# A Nanobody on a Helical Face of PTS Subunit IIA: A Study in Side-Chain Changes

The target is the lactose/cellobiose transporter subunit IIA of the phosphotransferase system (PTS) from Entomoplasmatales, a protein that takes part in bacterial sugar uptake. The binder is a nanobody, a single antibody domain that meets its target mainly through three loops, CDR1 to CDR3. Structures and outcomes alike were computed by a model; nothing here was measured in the laboratory.

Target sequence: MEKVSTIDISMQLIGISGDSKATALVAIKKAKSGDFDKAWELCNTAKEKLTEVHKIHAEIIQTEAAGKNYDINTLYIHAQDHFTSAMIINDLAENIIELYELNKK

Starting nanobody: EVQLVESGGGVVQPGGSLRLSCAASGSFDGINIMAWYRQAPGKQRELVALILSDGFIYSADSVKGRFTISRVNAKDTVYLQMNSLRPEDTALYYCYMEIFSGDGGDAYWGQGTLVTVSS

This is the structural model for those sequences.
Amino acid sequence: MEKVSTIDISMQLIGISGDSKATALVAIKKAKSGDFDKAWELCNTAKEKLTEVHKIHAEIIQTEAAGKNYDINTLYIHAQDHFTSAMIINDLAENIIELYELNKK
Amino acid sequence: EVQLVESGGGVVQPGGSLRLSCAASGSFDGINIMAWYRQAPGKQRELVALILSDGFIYSADSVKGRFTISRVNAKDTVYLQMNSLRPEDTALYYCYMEIFSGDGGDAYWGQGTLVTVSS
Repeated sequence: MEKVSTIDISMQLIGISGDSKATALVAIKKAKSGDFDKAWELCNTAKEKLTEVHKIHAEIIQTEAAGKNYDINTLYIHAQDHFTSAMIINDLAENIIELYELNKK
Repeated sequence: EVQLVESGGGVVQPGGSLRLSCAASGSFDGINIMAWYRQAPGKQRELVALILSDGFIYSADSVKGRFTISRVNAKDTVYLQMNSLRPEDTALYYCYMEIFSGDGGDAYWGQGTLVTVSS
């Protein structure tokens, strides 16, 4: 049975997730310097980028539920690690920004 | 401003070797994705190999064992060593680099270097 290629999906996952992580890390730096308006703006932007990844994942799940098989290779597996890392960094960024805000009071 | 400069393409007989190189011009704090794509006449552009800043390497099944991607971390340069070349490897080879910048990702393509494998 011929499998559906995951190369393009994997590159999208890595790119979007990487961009989200970079944005969230900059948000933390803005909070550290006291610029909370920019920190939250960037934090929200990073989360919006992850929404795009969730849509890709939903499409993958629906395709497999319909009986089609995606090619699972080391690139695809590594792309999922990038996505998971981006989710974790985003959750931590929100918490770190909140801590900086509390410490300024 | 980033520009990618490819070199190393040419005409080679089946079984021969070529080494492609691509250097990024400009100032970077690190390139997150470096890759080689190729496009044969009448075909869609396809990924050949990639290397990530975390050290991860991937090569397409069609070139595994024959092509090796590498990078020089200090010089923002990526290489593709192409061994045991076949006529089906004939294509325009593109360098690709991506930086995770937070502004929608900065992706850069080279102009391409032609590889022709013919007897």

Residues are numbered sequentially along each chain, not by an antibody scheme.

In the modelled complex, the nanobody sat on a mostly helical surface. Its Ile33 (CDR1) packed on target Met11 and Ile14, and Leu47 (framework) on target Ile7. From CDR2, Leu50 met target Met11 and Leu75; Phe56 lay against Thr74, Leu75 and His78; Tyr58 covered Ile7, Asn73 and Leu75; and Asp54 hydrogen-bonded to His78 and His82. In CDR3, Phe100 packed on target Ile14 and Gly18, while the backbones of Gly102, Gly104 and Gly105 hydrogen-bonded to target Asp19. This design was the first baseline.

## Round 1: Phe56Tyr, Tyr58Ser, Ser101Arg, Gly105Pro

This round changed two CDR2 aromatics and two CDR3 residues, and the set came out far behind in the prediction. The baseline stayed. Phe56 and Tyr58 had packed on the target, Gly105 had held Asp19 through its backbone, and Ser101 had only grazed Asp19 and Ala22. The model found no dependable placement for the variant, so its new contacts cannot be read. Serine's small side chain at 58 probably gave up packing surface, but the four mutations cannot be separated.

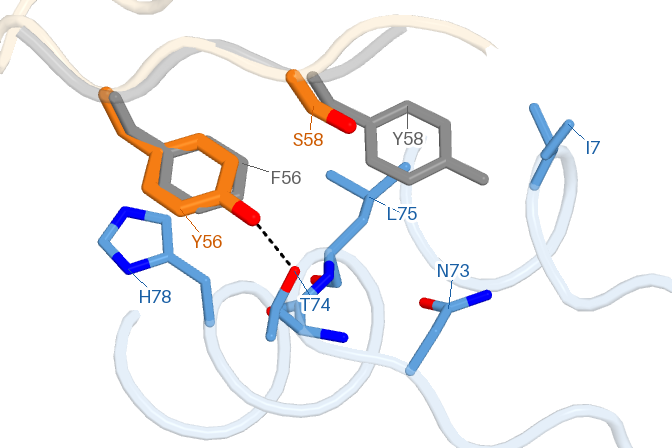
Phe56Tyr and Tyr58Ser in CDR2, near target residues Ile7, Asn73, Thr74, Leu75 and His78; the old side chains are gray, the new ones orange and the target's residues blue. Each close-up shows one of several predicted models, with close polar atoms joined by dashes; the text counts only contacts that most of the models share.

## Round 2: Ser101Phe

Placing a large aromatic at CDR3 position 101 was predicted to be harmful, and the baseline was kept. Serine had made only slight contact with target Asp19 and Ala22; phenylalanine made no lasting contact at all. Nearby, the binder's Tyr96 gained packing on target Met11, while Phe100 lost Ile14. Perhaps the bulky ring was hard to accommodate in the loop without a target surface to cover.

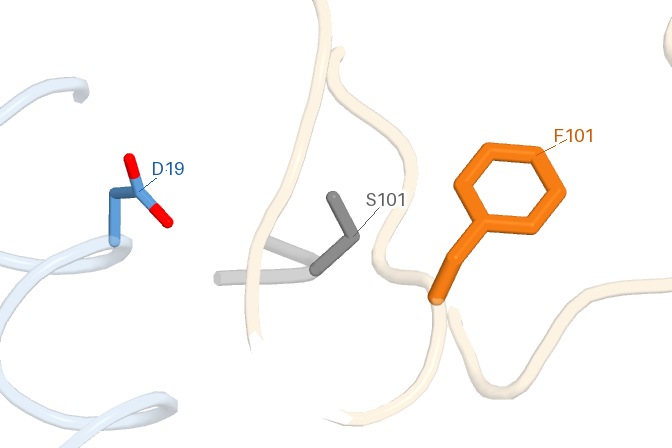
Ser101Phe in CDR3, beside target Asp19.

## Round 3: Leu52Gln, Phe56Arg, Tyr58His, Asp103Arg

The predicted effect of these four mutations was strongly negative, so none was carried forward. In the baseline, Phe56 and Tyr58 supplied CDR2 packing, Leu52 lightly touched target Ile14, His78 and His82, and Asp103 brushed Asp19. No trustworthy pose emerged for the variant. A likely contributor is the exchange of nonpolar Phe56 for charged arginine beside Leu75, although the round does not isolate it.

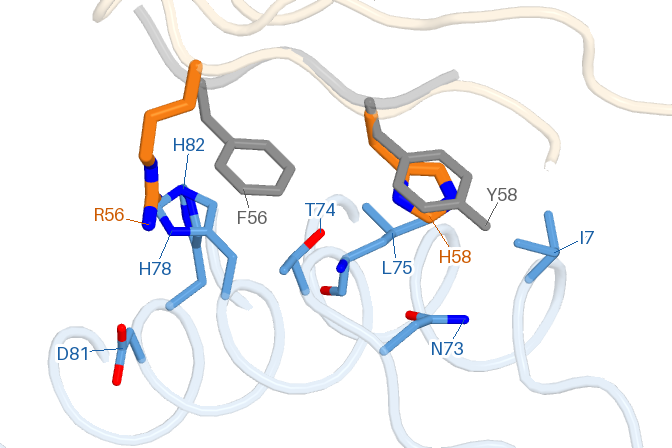
Tyr58His and Phe56Arg laid onto the earlier design's pose, near target residues Ile7, Asn73, Thr74, Leu75, His78, Asp81 and His82.

## Round 4: Tyr58Asn, Ser101Asp

By the score, this pair was far inferior to the baseline, which remained in place. Asn58 kept packing on target Leu75 but lost Ile7 and Asn73, in keeping with its smaller, more polar side chain. Asp101 found no steady partner. The CDR3 backbone hydrogen bonds from Gly102 and Gly104 to target Asp19 also disappeared, and Phe100 exchanged Ile14 for Ala22. Which mutation did more damage is unknown.

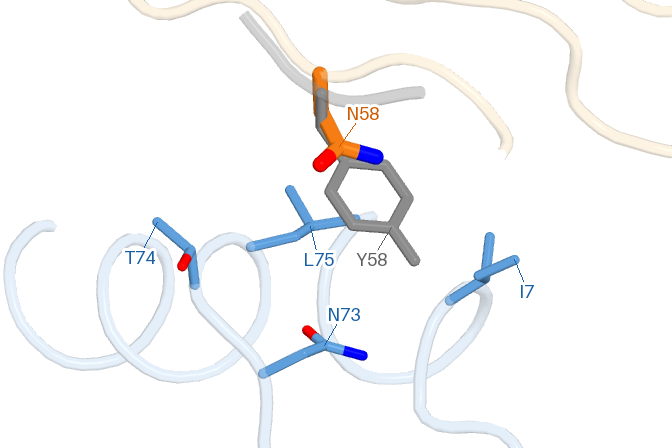
Tyr58Asn in CDR2, near target residues Ile7, Asn73, Thr74 and Leu75.

## Round 5: Tyr58Phe

Removing only the hydroxyl at CDR2 position 58 was predicted to be harmless, with a result about level with the baseline. It was not adopted. Phe58 packed on the same target residues as tyrosine had: Ile7, Asn73 and Leu75. The ring therefore seems to matter more here than the hydroxyl. Elsewhere, the binder's Asp61 came near target Asp71, a pairing of like charges, with no clear overall cost.

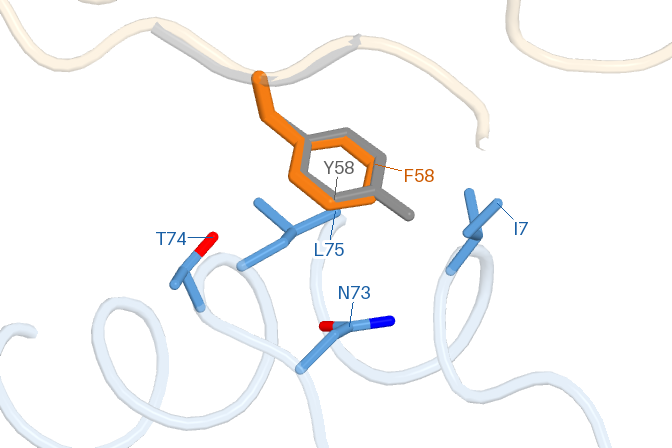
Tyr58Phe in CDR2, near target residues Ile7, Asn73, Thr74 and Leu75.

## Round 6: Phe56Gln, Ser101His, Gly102Asn, Gly104Lys

This combination fell far behind in the prediction, leaving the baseline unchanged. Phe56 had packed on target Thr74, Leu75 and His78, and the backbones of Gly102 and Gly104 had bonded to Asp19. The variant's placement was too uncertain to show what replaced them. Glutamine lacks an aromatic ring and is polar, so weaker packing at 56 is a reasonable suspicion, but not a proven cause.

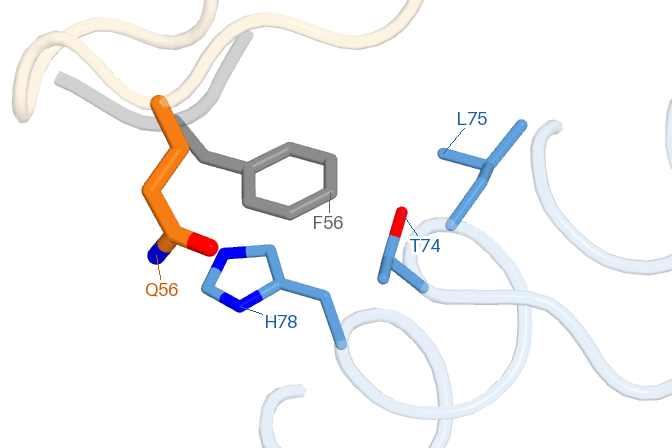
Phe56Gln laid onto the earlier design's pose, near target residues Thr74, Leu75 and His78.

## Round 7: Leu50Gly

Stripping the side chain from CDR2 position 50 was predicted to be harmful, and the baseline held. Leu50 had packed on target Met11 and Leu75; glycine has no side chain with which to do so. The whole pose shifted. Leu47 reached Met11, and binder Asp103 formed a salt bridge with target Lys38, but Tyr58 lost Asn73 and the Gly102 backbone lost Asp19. The new contacts apparently did not make up for the missing nonpolar side chain.

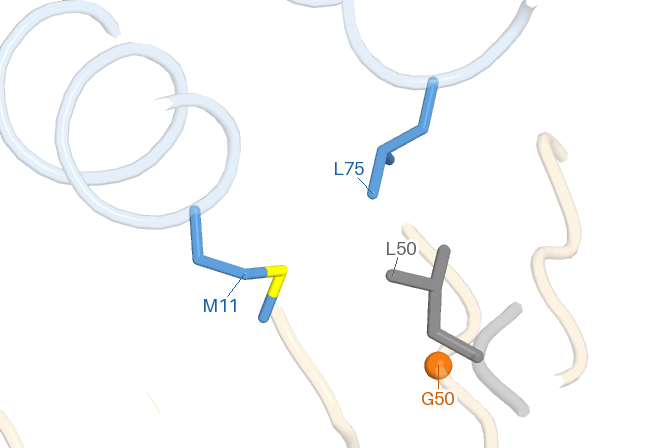
Leu50Gly in CDR2, near target residues Met11 and Leu75.

## Round 8: Phe100Glu, Gly102Leu

The two CDR3 mutations together came out behind in the prediction and were set aside. Phe100 had packed on target Ile14 and Gly18; Glu100 made only glancing contact with Gly18 and Ala22. Leu102 gained packing on target Val26 while its backbone bond to Asp19 was lost. The Asn32 side chain also bonded to the backbone of Ile14. Adding a negative charge to a loop near target Asp19 was probably unfavorable, though the effect of Leu102 remains entangled with it.

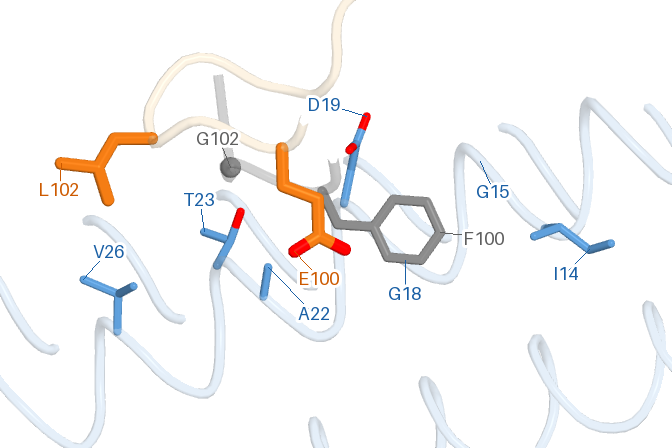
Phe100Glu and Gly102Leu in CDR3, near target residues Ile14, Gly15, Gly18, Asp19, Ala22, Thr23 and Val26.

## Round 9: Leu52Lys, Tyr58Asp

Two charges introduced into CDR2 gave a strongly negative predicted effect, and the baseline was retained. Leu52 had touched target Ile14, His78 and His82 lightly, whereas Tyr58 had packed firmly on Ile7, Asn73 and Leu75. The model could not place the variant with confidence. Aspartate is a poor substitute for an aromatic ring against Ile7 and Leu75, which may explain part of the loss.

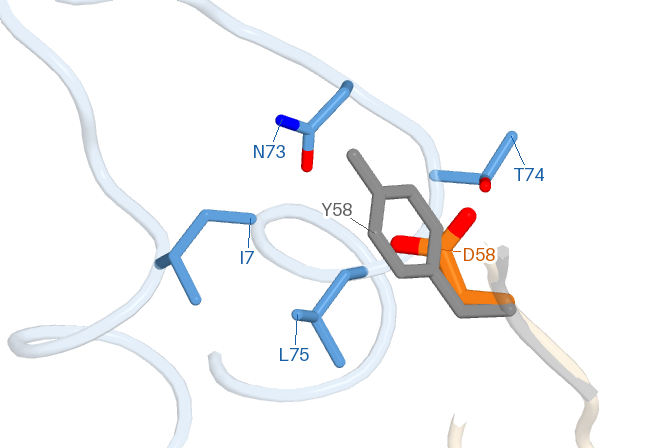
Tyr58Asp laid onto the earlier design's pose, near target residues Ile7, Asn73, Thr74 and Leu75.

## Round 10: Gly105Asp

An aspartate at CDR3 position 105 was inferior by the score, so glycine stayed in the baseline. The residue kept its backbone hydrogen bond to target Asp19 and added packing against it. Yet the Gly102 backbone bond to Asp19 was lost, as were Tyr58's contact with Asn73 and Phe100's with Ile14. Bringing one aspartate up against another probably introduced charge repulsion.

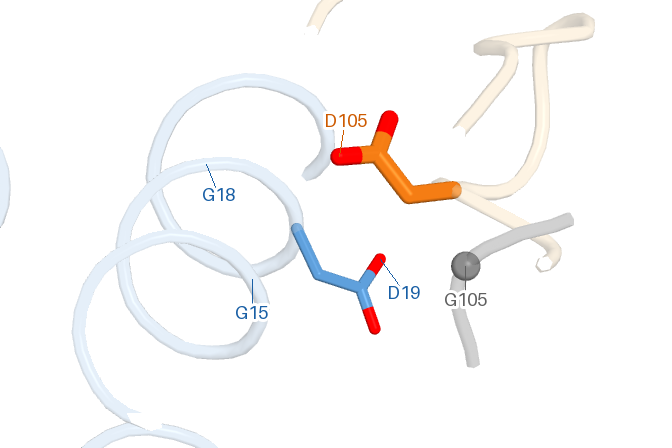
Gly105Asp in CDR3, near target residues Gly15, Gly18 and Asp19.

## Round 11: Glu98Trp, Gly102Val

This CDR3 pair came out ahead in the prediction and became the new baseline. Glu98 had hardly met target Gly15. Trp98 packed on Gly15, Ile16 and Asp19, and its side chain hydrogen-bonded to Asp19 and to the backbone of Gly15. Val102 packed on target Val26 in place of Gly102's backbone bond to Asp19. Tryptophan can combine broad packing with a hydrogen bond, a plausible source of the gain, although Val102's share is unresolved.

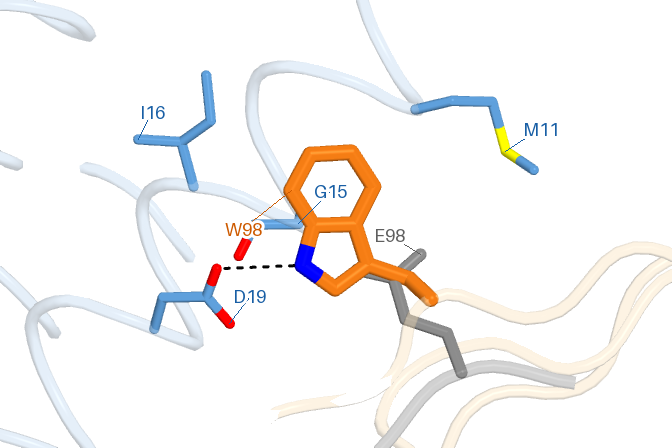
Glu98Trp in CDR3, near target residues Met11, Gly15, Ile16 and Asp19.

## Round 12: Asn32Trp

A single CDR1 mutation was superior by the score, and it too was carried forward. In the round 11 design, the Asn32 side chain had hydrogen-bonded to the backbone of target Ile14. Trp32 instead packed on Gly15, Gly18 and Ala22 and hydrogen-bonded to Asp19. Val102 lost its packing on Val26. The large aromatic surface probably suited this stretch of small target residues better than asparagine did.

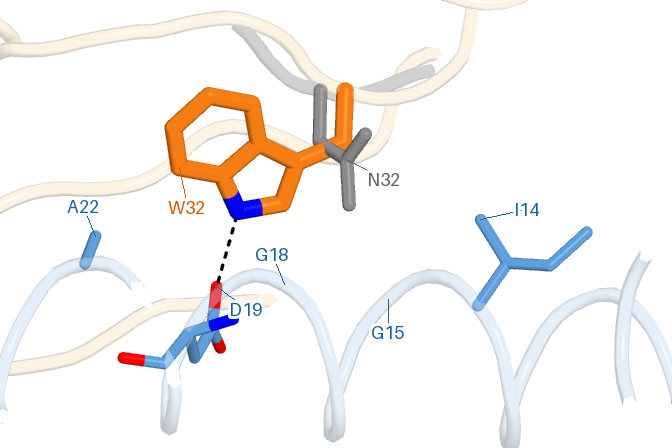
Asn32Trp in CDR1, near target residues Ile14, Gly15, Gly18, Asp19 and Ala22.

## Round 13: Phe100Tyr, Gly105Ser

Against the new baseline, this CDR3 pair fell far behind in the prediction and was dropped. Phe100 had been packing on target Asp19 and Ala22; Tyr100 packed on Gly15 and Asp19. Ser105 lost even glycine's slight contact with Asp19. More strikingly, Trp32 lost its packing on Gly15 and Gly18 and its hydrogen bond to Asp19. That loss may account for much of the result, but the contacts do not show which mutation caused it.

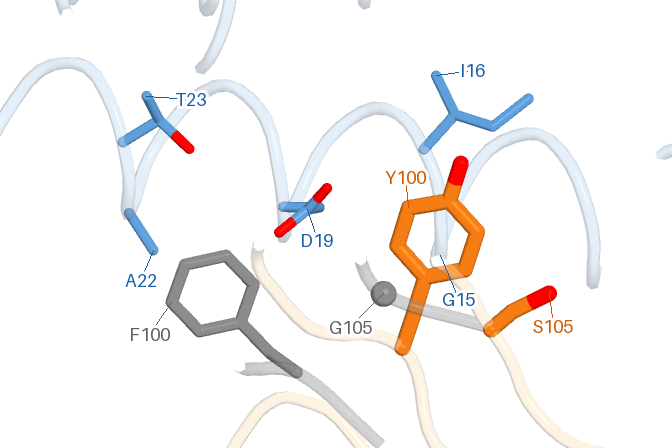
Phe100Tyr and Gly105Ser in CDR3, near target residues Gly15, Ile16, Asp19, Ala22 and Thr23.

## Round 14: Ile33Leu, Phe56Tyr, Gly105Val, Asp106Ser

These four mutations, spread over all three loops, had a strongly negative predicted effect; the baseline did not move. Ile33 had packed on target Met11 and Ile14, and Phe56 on Thr74, Leu75 and His78, while Gly105 and Asp106 only skirted Asp19. With no reliable pose for the variant, the contacts do not explain the failure or assign it to one position.

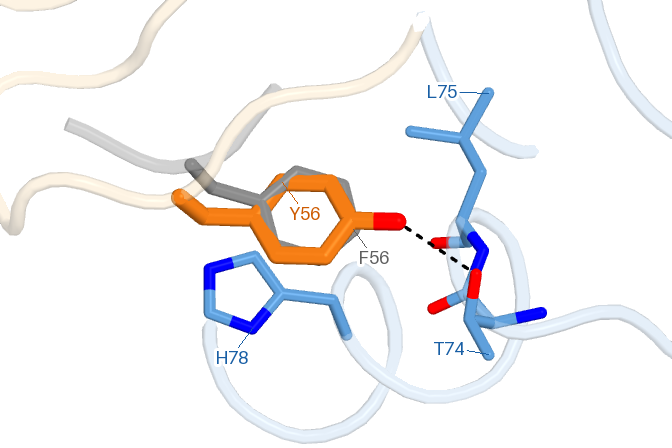
Phe56Tyr in CDR2, near target residues Thr74, Leu75 and His78.

## Round 15: Leu52Tyr, Val102Leu

The pair was predicted to be very harmful and was not kept. In the current baseline, Leu52 packed on target Ile14, and Val102 merely approached Leu42. The variant had no dependable placement. Tyrosine is much larger than leucine, so crowding at position 52 is one possible reason, but Val102Leu was changed at the same time.

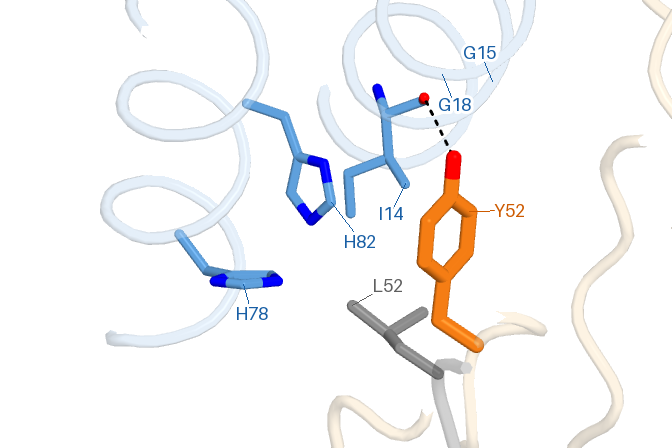
Leu52Tyr in CDR2, near target residues Ile14, Gly15, Gly18, His78 and His82.

## Round 16: Leu52Ile

On its own, this small CDR2 mutation came out far behind in the prediction, and Leu52 was retained. Ile52 only skimmed target Ile14 and His78 where leucine had packed on Ile14. Trp32 lost Gly15, Gly18 and its hydrogen bond to Asp19, while Phe100 gained Ile14 and Gly15. Isoleucine is as nonpolar as leucine but shaped differently; that difference may have disturbed the surrounding fit.

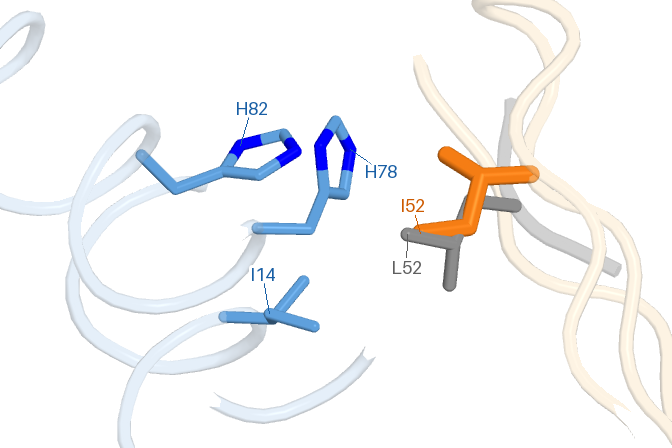
Leu52Ile in CDR2, near target residues Ile14, His78 and His82.

## Round 17: Leu50Val, Leu52Ile, Phe100Tyr, Asp106Gly

Together, these four mutations came out ahead in the prediction and formed the next baseline. Val50 kept the packing on target Met11 and Leu75, and Ile52 kept that on Ile14. Tyr100 still packed on Asp19 and Ala22, and its side chain added hydrogen bonds to Thr23 and to that residue's backbone. Gly106 gave up a faint contact with Asp19; Leu47 gained Met11, and Tyr58 lost Ile7. The new polar contacts may have helped, but the gain belongs to the set.

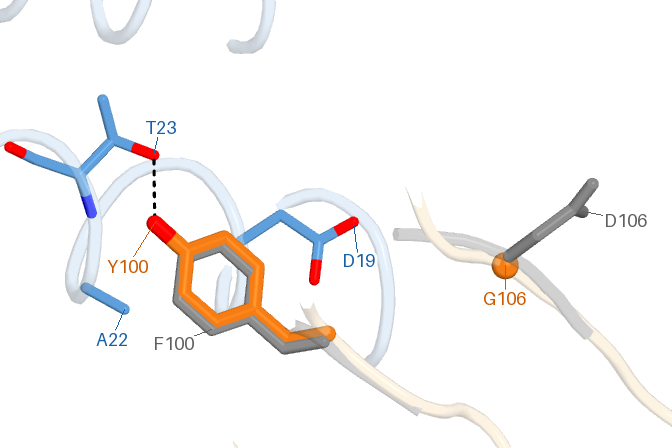
Phe100Tyr and Asp106Gly in CDR3, near target residues Asp19, Ala22 and Thr23.

## Round 18: Tyr100Lys

Replacing the new CDR3 tyrosine with lysine made almost no difference by the score, and Tyr100 was kept. Lys100 still packed on target Asp19 and Ala22 but lost both hydrogen bonds to Thr23. Those bonds therefore do not appear essential to the prediction. Lysine's positive charge near Asp19 might have offset their loss, although no salt bridge was seen.

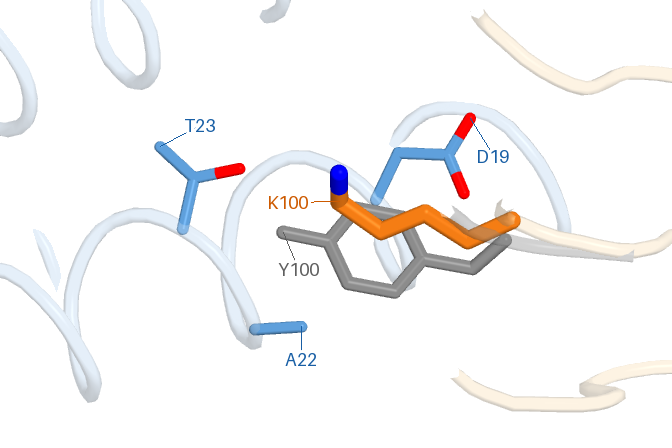
Tyr100Lys in CDR3, near target residues Asp19, Ala22 and Thr23.

## The Final Design

The best design overall was the one formed in round 17. It was predicted to be far superior to the starting nanobody, with a confidently modelled interface.

Final nanobody: EVQLVESGGGVVQPGGSLRLSCAASGSFDGIWIMAWYRQAPGKQRELVAVIISDGFIYSADSVKGRFTISRVNAKDTVYLQMNSLRPEDTALYYCYMWIYSVDGGGAYWGQGTLVTVSS

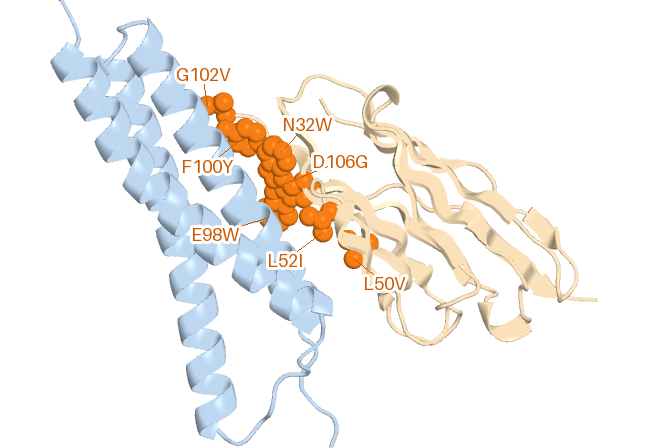
The whole final complex, with the target in pale blue, the binder in pale orange and the side chains that differ from the start as orange spheres.

## What This Target Wants from a Binder

The predictions favor broad aromatic side chains around the target's Gly15, Gly18 and Asp19. Trp32 has the clearest support because it was tested alone. Trp98 made extensive contacts too, but arrived with Val102. Both combine packing with a hydrogen bond to Asp19, and two losing rounds coincided with the loss of Trp32's contacts.

Around target Met11, Ile14 and Leu75, the predictions favor nonpolar side chains. Position 50 needs one: glycine was harmful alone, while valine served within a winning set. Position 52 depends on its surroundings, since isoleucine failed alone but succeeded with companions. Ile33 is best kept, though its only replacement was tested in a group.

At position 58, an aromatic ring is favored, and phenylalanine did about as well as tyrosine. Serine, histidine, asparagine and aspartate all appeared in losing combinations. Phe56 is also worth keeping, with the same caution: tyrosine, arginine and glutamine were never tested there alone. Asp54, never varied, kept its hydrogen bonds to target His78 and His82.

Position 100 tolerates tyrosine or lysine in the final setting; glutamate there lost as part of a pair. Near Asp19, extra negative charge on the binder is best avoided, as Gly105Asp showed alone. Glycine remains the safest choice at 105, and a small serine at 101, where phenylalanine alone was harmful. Above all, a mutation should be judged in its setting: the same side chain can be predicted to hurt in one design and to belong in another.